# A helical minibinder against a myxobacterial nucleotidyltransferase domain

The target is a polymerase beta nucleotidyltransferase domain-containing protein from Myxococcota. None of these binders has been made or assayed, and all structures and binding effects are predictions.

Target sequence: MAHPDLLQRLRQTLAGRADVRVAVLFGSEARGTARPDSDVDVAVDAPGVDLLDLRAQLSCALDREVDVVALEEASIPLHEALIHDGVVVHEGYPGAGALWRSRTLAMLETDRPWYARMRDAWLTRVKEKGFARG

Starting design: MKKLKKLERLLSKHPKLAIQIFGALKDFMEENREEFGGPPGSPEYEKFMDKAIDIAIETARELLKQ

The two are predicted to dock like this:
């Protein structure tokens, strides 16, 4: 489970940012396995927001390294992790977190079987071609 | 093409592996676009390309681990 102080600071820093539609804490902090020097991982739906600026704002507020990832660019495995472990720390409007979760679950239901078949085909090719042994 | 630049940066110190992964990605996309994607320029092809790059990035990360 994420530390209550971290969650409160994230929520306070993001409070009032309607340009951030949803922010989700993930990674080791969301799982409760973070070490003191672990990065803080946050995924956002924030179109038009400069994510480097957002990263800098969050890093300064938390006095920690913060990694910010756009939800629109997240891989299928990252979406899985966000659903399983993610903690919503900001909603730009009421219900944004629930809507994000519902949309992500629907996308995963459609895309997971296709992604698995594609990944298996890719890995078979990689095995057959053999990459350089280091 | 943010994801391709991410892959390029990830492999920046490993040029032989970069050639292998980018080559495999190119060939994979050409050989499999009908099954998993669609005609070039279509939304189906763009989605296929986007997710194939994700898998290539993950492959690169795994190969760079101890």
């Amino acid at each position: 489970m994420a530390h209550p102080d971290l969650l409160q600071r994230l929520r306070q820093t993001l409070a009032g940012r309607a340009d951030v539609r949803v922010a989700v804490l993930f990674g080791s902090e969301a799982r409760g396995t973070a070490r003191p020097d672990s990065d803080v991982d946050v995924a956002v739906d924030a179109p038009g927001v400069d994510l480097l600026d957002l990263r800098a704002q969050l890093s300064c507020a938390l006095d920690r390294e913060v990694d910010v990832v756009a939800l629109e660019e997240a891989s299928i495995p990252l979406h899985e992790a966000l659903i399983h472990d993610g903690v919503v720390v900001h909603e730009g409007y009421p219900g944004a977190g629930a809507l994000w979760r519902s949309r992500t679950l629907a996308m995963l239901e459609t895309d997971r079987p296709w992604y698995a078949r594609m990944r298996d085909a890719w890995l078979t090719r990689v095995k057959e071609k053999g990459f350089a042994r280091g | 093409m943010k994801k391709l630049k991410k892959l390029e940066r990830l492999l920046s110190k490993h040029p032989k592996l970069a050639i292998q992964i980018f080559g495999a990605l190119k060939d994979f996309m050409e050989e499999n676009r009908e099954e998993f994607g669609g005609p070039p320029g279509s939304p189906e092809y763009e989605k296929f390309m986007d997710k194939a790059i994700d898998i290539a990035i993950e492959t690169a990360r795994e190969l760079l681990k101890q």

The 66-residue binder lays its second and third helices against a target helix bearing Trp114, Met118 and Trp122. The binder's Phe28 and Ile55 contact Met118 and Trp122, while its Asp27 and Glu31 pair with the target's Arg125. At one end of the site, several binder side chains gather around Phe131 in the target's tail. At the other, binder helices 1 and 3 meet the target loop from Glu73 to Ser75.

Each mutant is built on and compared with the baseline, the best design up to that point. All mutations are in the binder.

## Around Phe131 and Trp114

The first mutation is Gln20Glu. In helix 2, Gln20 rests against the target's Phe131 and hydrogen-bonds to the backbone of Ala132. In summary, the predicted effect is neutral. Glutamate has nearly the same shape and keeps both interactions, so its charge seems to matter little here. The baseline keeps Gln20.

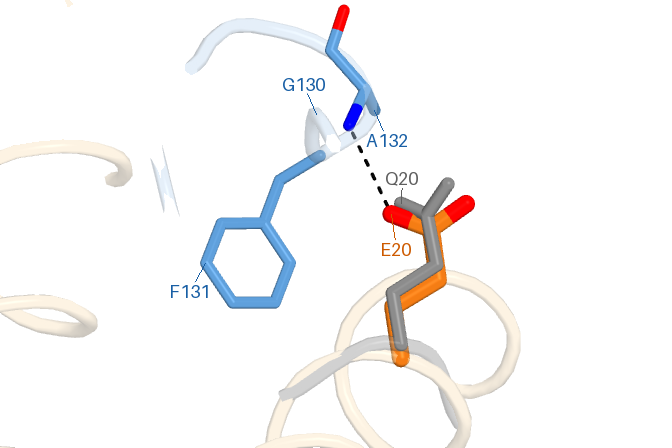
Gln20Glu beside the target's Phe131 and Ala132, with the old side chain gray, the new one orange and target residues blue. In every panel, a dashed line is a polar contact in that particular model; the text counts only contacts that most of the models share.

Ile21Met comes paired with Lys47Tyr. Ile21 touches the target's Phe131, while Lys47, in helix 3, forms a salt bridge with Asp111 and lies against Trp114. Together they make the binder bind better in the model. Met21 reaches Trp122 as well as Phe131, and Tyr47 hydrogen-bonds to Asp111 while contacting both it and Trp114. Fuller packing around the target's aromatic rings may explain the gain, though neither mutation is isolated. Both enter the baseline.

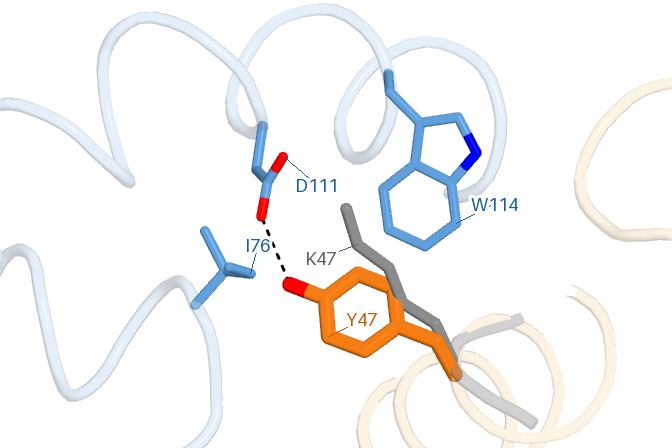
Lys47Tyr with the target's Ile76, Asp111 and Trp114.

Glu35His replaces a helix 2 residue that has no stable contact with the target. The computed verdict is a large loss. The mutant cannot be placed on the target reliably, and the contacts offer no explanation. Glu35 stays.

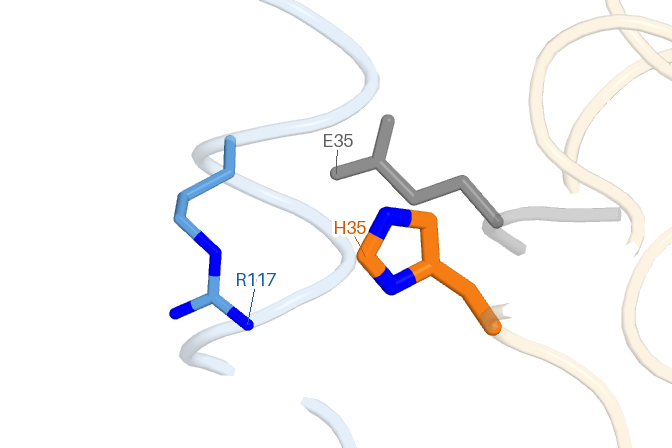
Glu35His near the target's Arg117.

Phe48Lys removes a helix 3 ring that sits against the target's Trp114 and Met118. In this mutant, predicted binding is about as strong as in the baseline. Lys48 retains only Trp114, but the binder's Asn32 and Glu35 move onto Met118, and Glu35 takes over Phe36's backbone hydrogen bond to Trp114. This rearrangement may compensate for the missing ring. The baseline is unchanged.

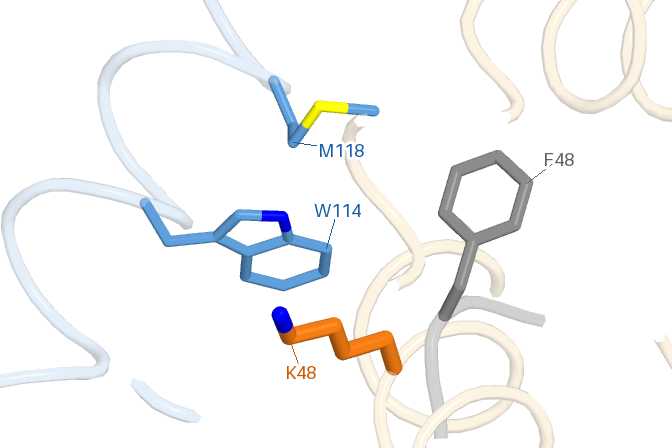
Phe48Lys with the target's Trp114 and Met118.

## The Trp122 face and its charged rim

Ala24Trp is combined with Glu35Lys. Ala24 sits against the target's Trp122 and Phe131, and Glu35 has no lasting contact. Modeling suggests that the binder retains its affinity. Trp24 extends to Val126, but the binder's Leu17 loses Phe131, perhaps an even trade. Lys35 makes no stable contact either, and its apparent tolerance argues that lost negative charge alone does not explain the histidine result. Neither mutation is kept.

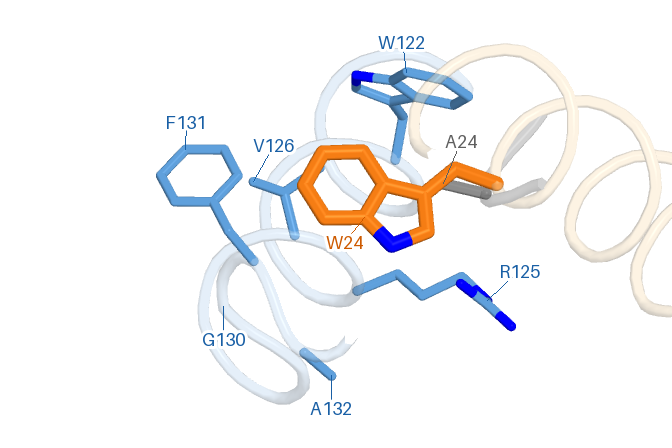
Ala24Trp with the target's Trp122, Val126 and Phe131.

Phe48Lys returns, now with Thr59His. Phe48 contacts the target's Trp114 and Met118, while Thr59, in helix 3, touches and hydrogen-bonds to Trp122. The predicted outcome is an improvement. His59 preserves the hydrogen bond and reaches Leu123, Val126 and Phe131, and Lys48 again touches only Trp114. The binder's Asp27 and Glu31 gain salt bridges to Arg133 and Lys129 respectively, although Gln20 and Phe36 lose hydrogen bonds. Since Phe48Lys alone is neutral, histidine is the likely source of the gain, offering a polar group and a flat packing surface in one side chain. Both mutations join the baseline.

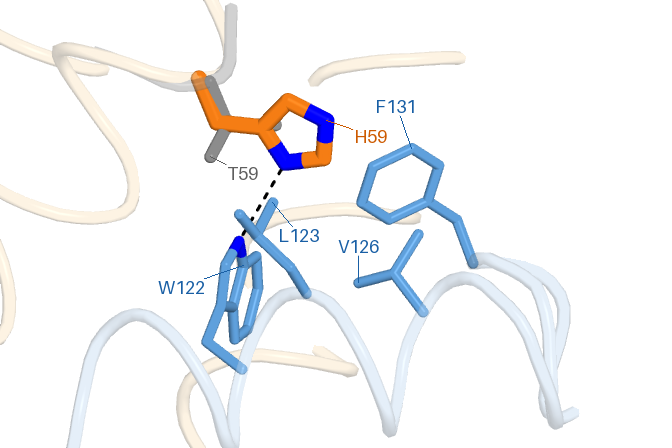
Thr59His with the target's Trp122, Leu123, Val126 and Phe131.

The next mutant carries Ala24Glu and Glu58Lys. Ala24 lies against the target's Trp122 and Phe131, while Glu58 in helix 3 now hydrogen-bonds to Tyr115 and pairs with Arg119. The pair amounts to a predicted setback. Glu24 gains a salt bridge to Arg125, but Lys58 finds no stable partner, and the binder's bridges to Arg133 and Lys129 disappear. A positive charge near Arg119 is a plausible cause, as is an acid wedged among aromatic rings. Both are dropped.

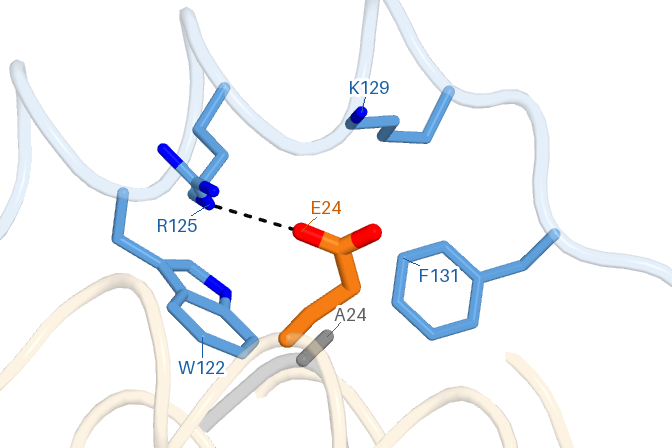
Ala24Glu with the target's Trp122, Arg125, Lys129 and Phe131.

Lys48Val and Glu58Trp alter the lysine against the target's Trp114 and the glutamate that engages Tyr115 and Arg119. They are predicted to make the binder bind far worse. Val48 touches Trp114 and Met118, and Trp58 lies on Arg119 and Leu123, but the polar bonds at position 58 are gone, as are the bridges to Arg133 and Lys129. Added hydrophobic contact apparently cannot replace them, although valine's poor fit in helices could also contribute. The baseline stands.

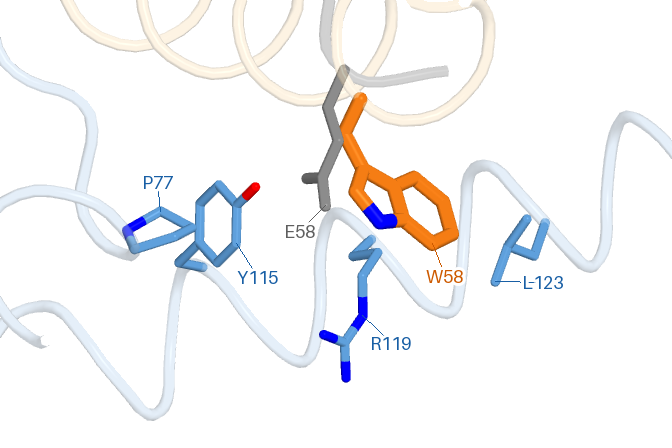
Glu58Trp with the target's Tyr115, Arg119 and Leu123.

Leu25Ala and Glu31Met both fall in helix 2, where Leu25 contacts the target's Trp122 and Glu31 pairs with Arg125 and Lys129. The modelled verdict is a loss. Both new side chains only graze those partners, and the binder's Lys2 and Lys3 lose their bonds to Glu73. Alanine is probably too short to cover the tryptophan, and methionine cannot form salt bridges, so either could be responsible. Neither is retained.

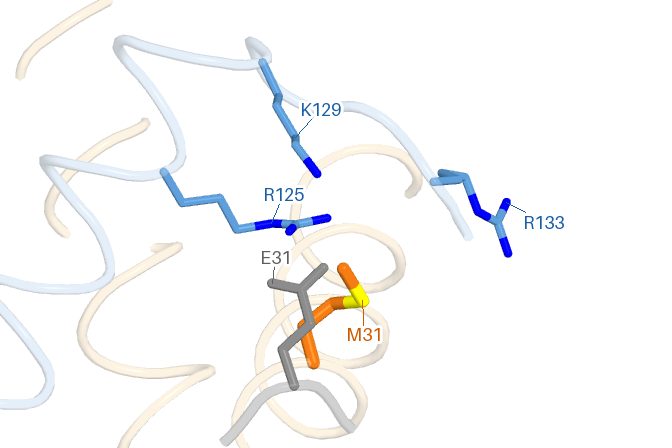
Glu31Met with the target's Arg125, Lys129 and Arg133.

## The Glu73 to Ser75 loop and the interface edges

Asp54Arg reverses the charge of a helix 3 residue that rests against the target's Ser75. This mutant's predicted hold on the target is far weaker than the baseline's. No dependable binding arrangement emerges, which may mean that a long, positive side chain does not suit the space beside the loop. Asp54 stays.

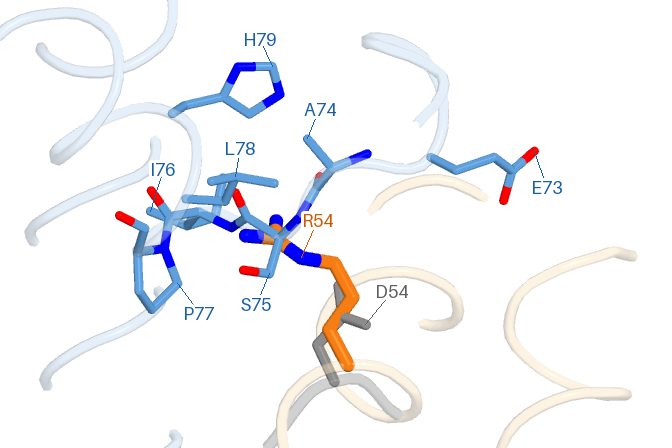
Asp54Arg, overlaid on the earlier design's pose, beside the target's loop from Glu73 to Ser75.

Lys3Tyr is paired with His59Tyr. In helix 1, Lys3 hydrogen-bonds to the backbone of the target's Glu73, while His59 bonds to Trp122 and touches Leu123, Val126 and Phe131. Modeling suggests that the binder loses affinity. Tyr3 has no stable contact, and the neighboring Lys2 loses its salt bridge to Glu73. Tyr59 keeps the hydrophobic contacts but lacks the hydrogen bond that both threonine and histidine make. The loss could come from either end, and both mutations are discarded.

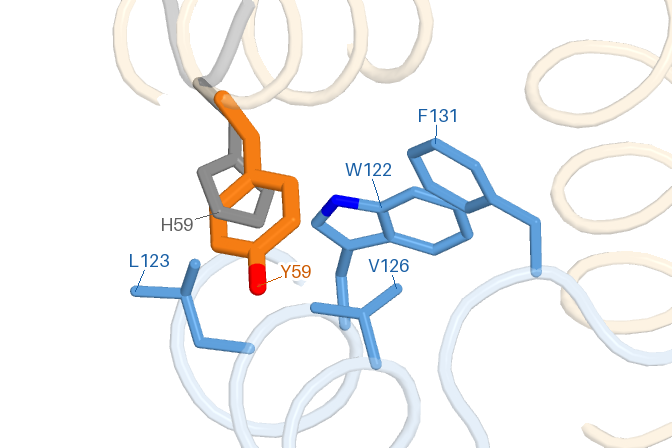
His59Tyr with the target's Trp122, Leu123, Val126 and Phe131.

Asp54Ala trims the side chain beside the target's Ser75 to a methyl group. The computed outcome is a steep decline. Ala54 makes no lasting contact, so excess bulk cannot be the only problem at this position. It is not kept.

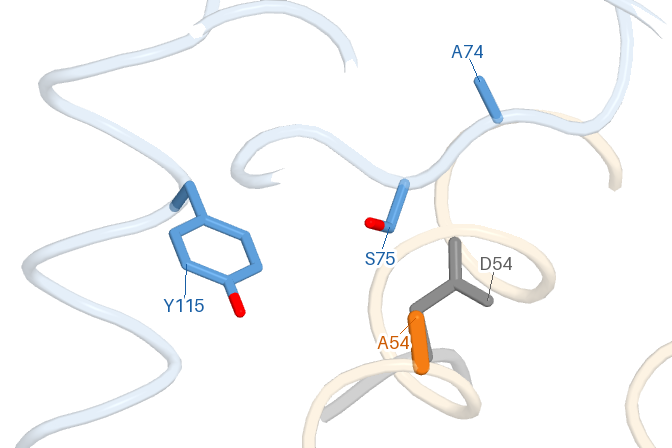
Asp54Ala with the target's Ala74, Ser75 and Tyr115.

Glu31Asp shortens the acid that pairs with the target's Arg125 and Lys129. Overall, the predicted change is neutral. Asp31 holds Arg125 but not Lys129, and the binder's Asp27 loses its bridge to Arg133. This suggests that Arg125 is the more important partner and that those outer bridges are dispensable. The baseline keeps Glu31.

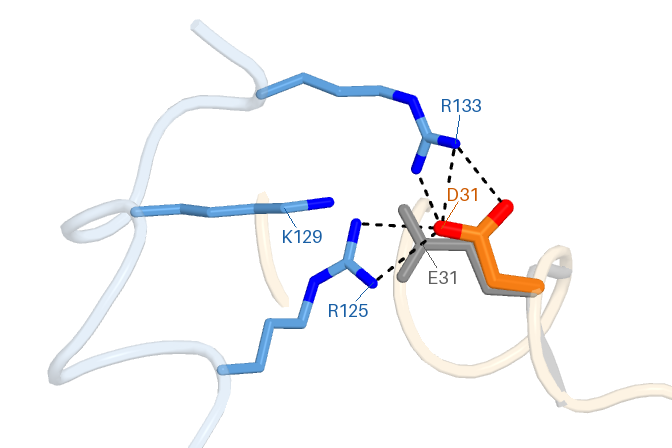
Glu31Asp with the target's Arg125, Lys129 and Arg133.

Asp54Val puts a nonpolar residue of similar size where aspartate meets the target's Ser75. It is expected to make binding far worse. Val54 still touches Ser75, so contact alone is evidently insufficient. Aspartate's charge or polarity may suit the loop, though the contacts show no specific bond to account for this. Valine is dropped.

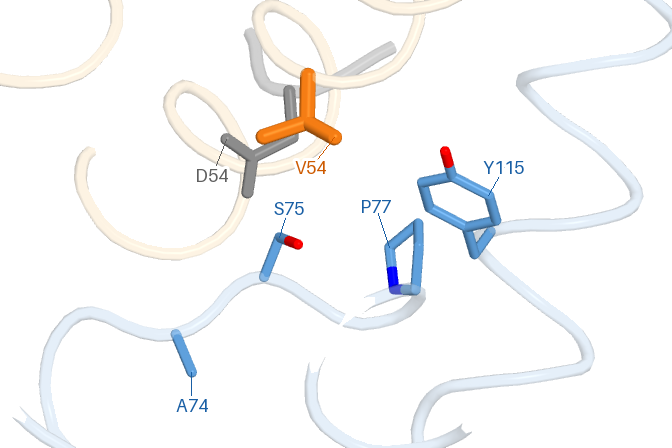
Asp54Val with the target's Ala74, Ser75, Pro77 and Tyr115.

Gln20His and Asp54Tyr change residues that touch the target's Phe131 and Ser75, respectively. The predicted verdict is a large loss. His20 keeps Phe131 and hydrogen-bonds to the Ala132 backbone. Tyr54 keeps Ser75 and bonds to the Glu73 backbone, while the binder's Lys3 loses its own bond there. Given the single mutants at position 54, removal of the aspartate is the likelier cause. Neither mutation is adopted.

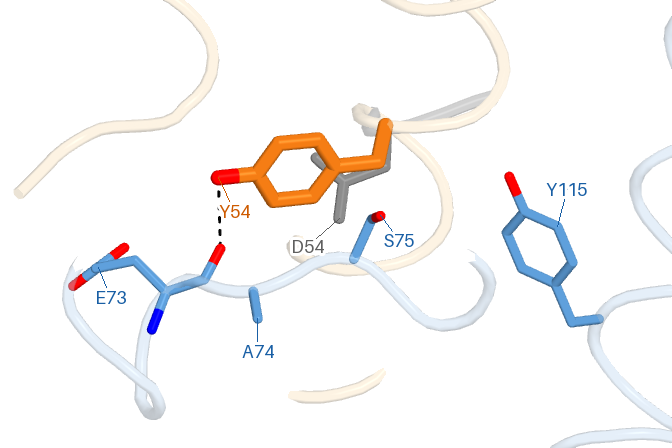
Asp54Tyr with the target's Glu73, Ala74 and Ser75.

Lys51Met replaces a helix 3 lysine that hydrogen-bonds to the backbone of the target's Ala74 and lies against Ile76 and Trp114. In this mutant, the modelled interaction is stronger than in the baseline. Met51 gives up the hydrogen bond, keeps Ile76 and Trp114, and adds contact with Asp111, while the binder's His59 settles against Trp122. Methionine probably fills this largely hydrophobic spot without the cost of burying a charge. It enters the baseline.

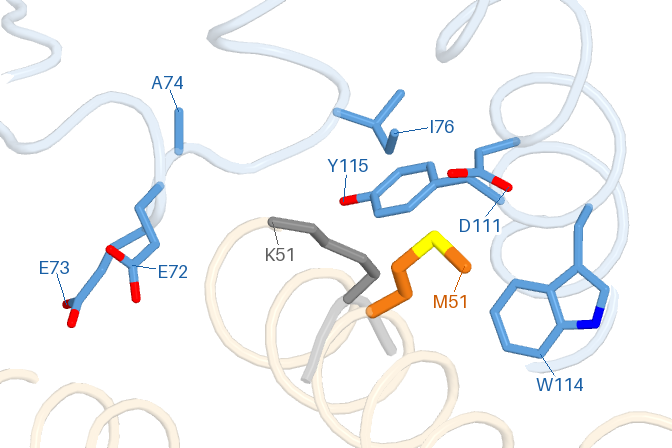
Lys51Met with the target's Ala74, Ile76, Asp111 and Trp114.

Lys48Gln neutralizes the lysine lying against the target's Trp114. Modeling points to a loss of affinity. Gln48 hydrogen-bonds to Trp114 and touches Met118, but the binder's Asn32 and Glu35 leave Met118, and Glu35 loses its backbone bond to Trp114. Glutamine may disturb these neighbors without supplying the broad packing surface of phenylalanine. Lys48 stays.

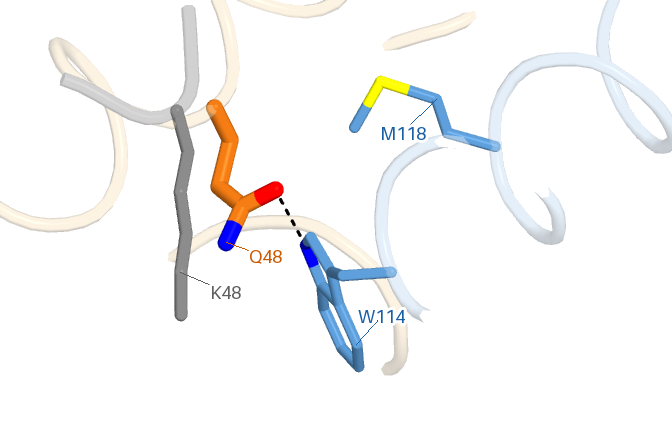
Lys48Gln with the target's Trp114 and Met118.

Lys2Arg is combined with Glu62Gly. Lys2 forms a salt bridge with the target's Glu73, while Glu62 in helix 3 has no stable contact. Predicted binding is essentially unchanged. Neither new residue engages the target, suggesting that the Lys2 bridge contributes little. Neither mutation is kept.

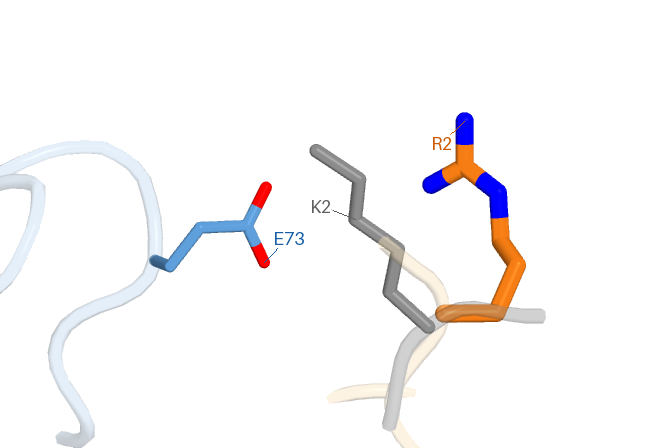
Lys2Arg near the target's Glu73.

## What the target wants from a binder

The best design carries Ile21Met, Lys47Tyr, Phe48Lys, Lys51Met and Thr59His. It is predicted to bind far better than the starting design, with a confidently modelled interface.

Final design: MKKLKKLERLLSKHPKLAIQMFGALKDFMEENREEFGGPPGSPEYEYKMDMAIDIAIEHARELLKQ

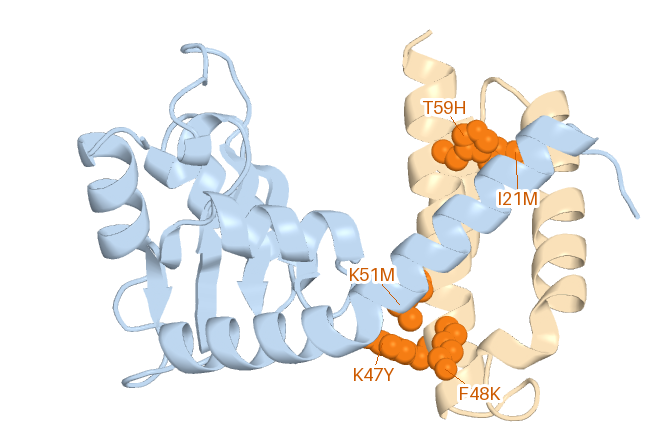
The final complex, with the target pale blue, the binder pale orange and side chains that differ from the start shown as orange spheres.

The predictions favor hydrophobic cover over the target's Trp114, Met118, Trp122 and Phe131. The binder's Met21, Leu25, Phe28 and Ile55 supply much of it, although the last two are never varied. Position 51 favors methionine over lysine, and position 59 does best with histidine, which both hydrogen-bonds to Trp122 and reaches the nearby hydrophobic residues. Tyr47 against the target's Asp111 is part of a favorable pair, and position 48 accepts lysine or phenylalanine.

Around that core, the predictions favor acids on the binder: aspartate at 54 beside the target's Ser75, glutamate at 58 facing Tyr115 and Arg119, and either acid at 31 facing Arg125. The evidence is clearest for Asp54, since the acids at 31 and 58 are removed only in double mutants. The models argue against replacing Asp54, against histidine at 35 and glutamine at 48, and against trading these acids for extra hydrophobic contact.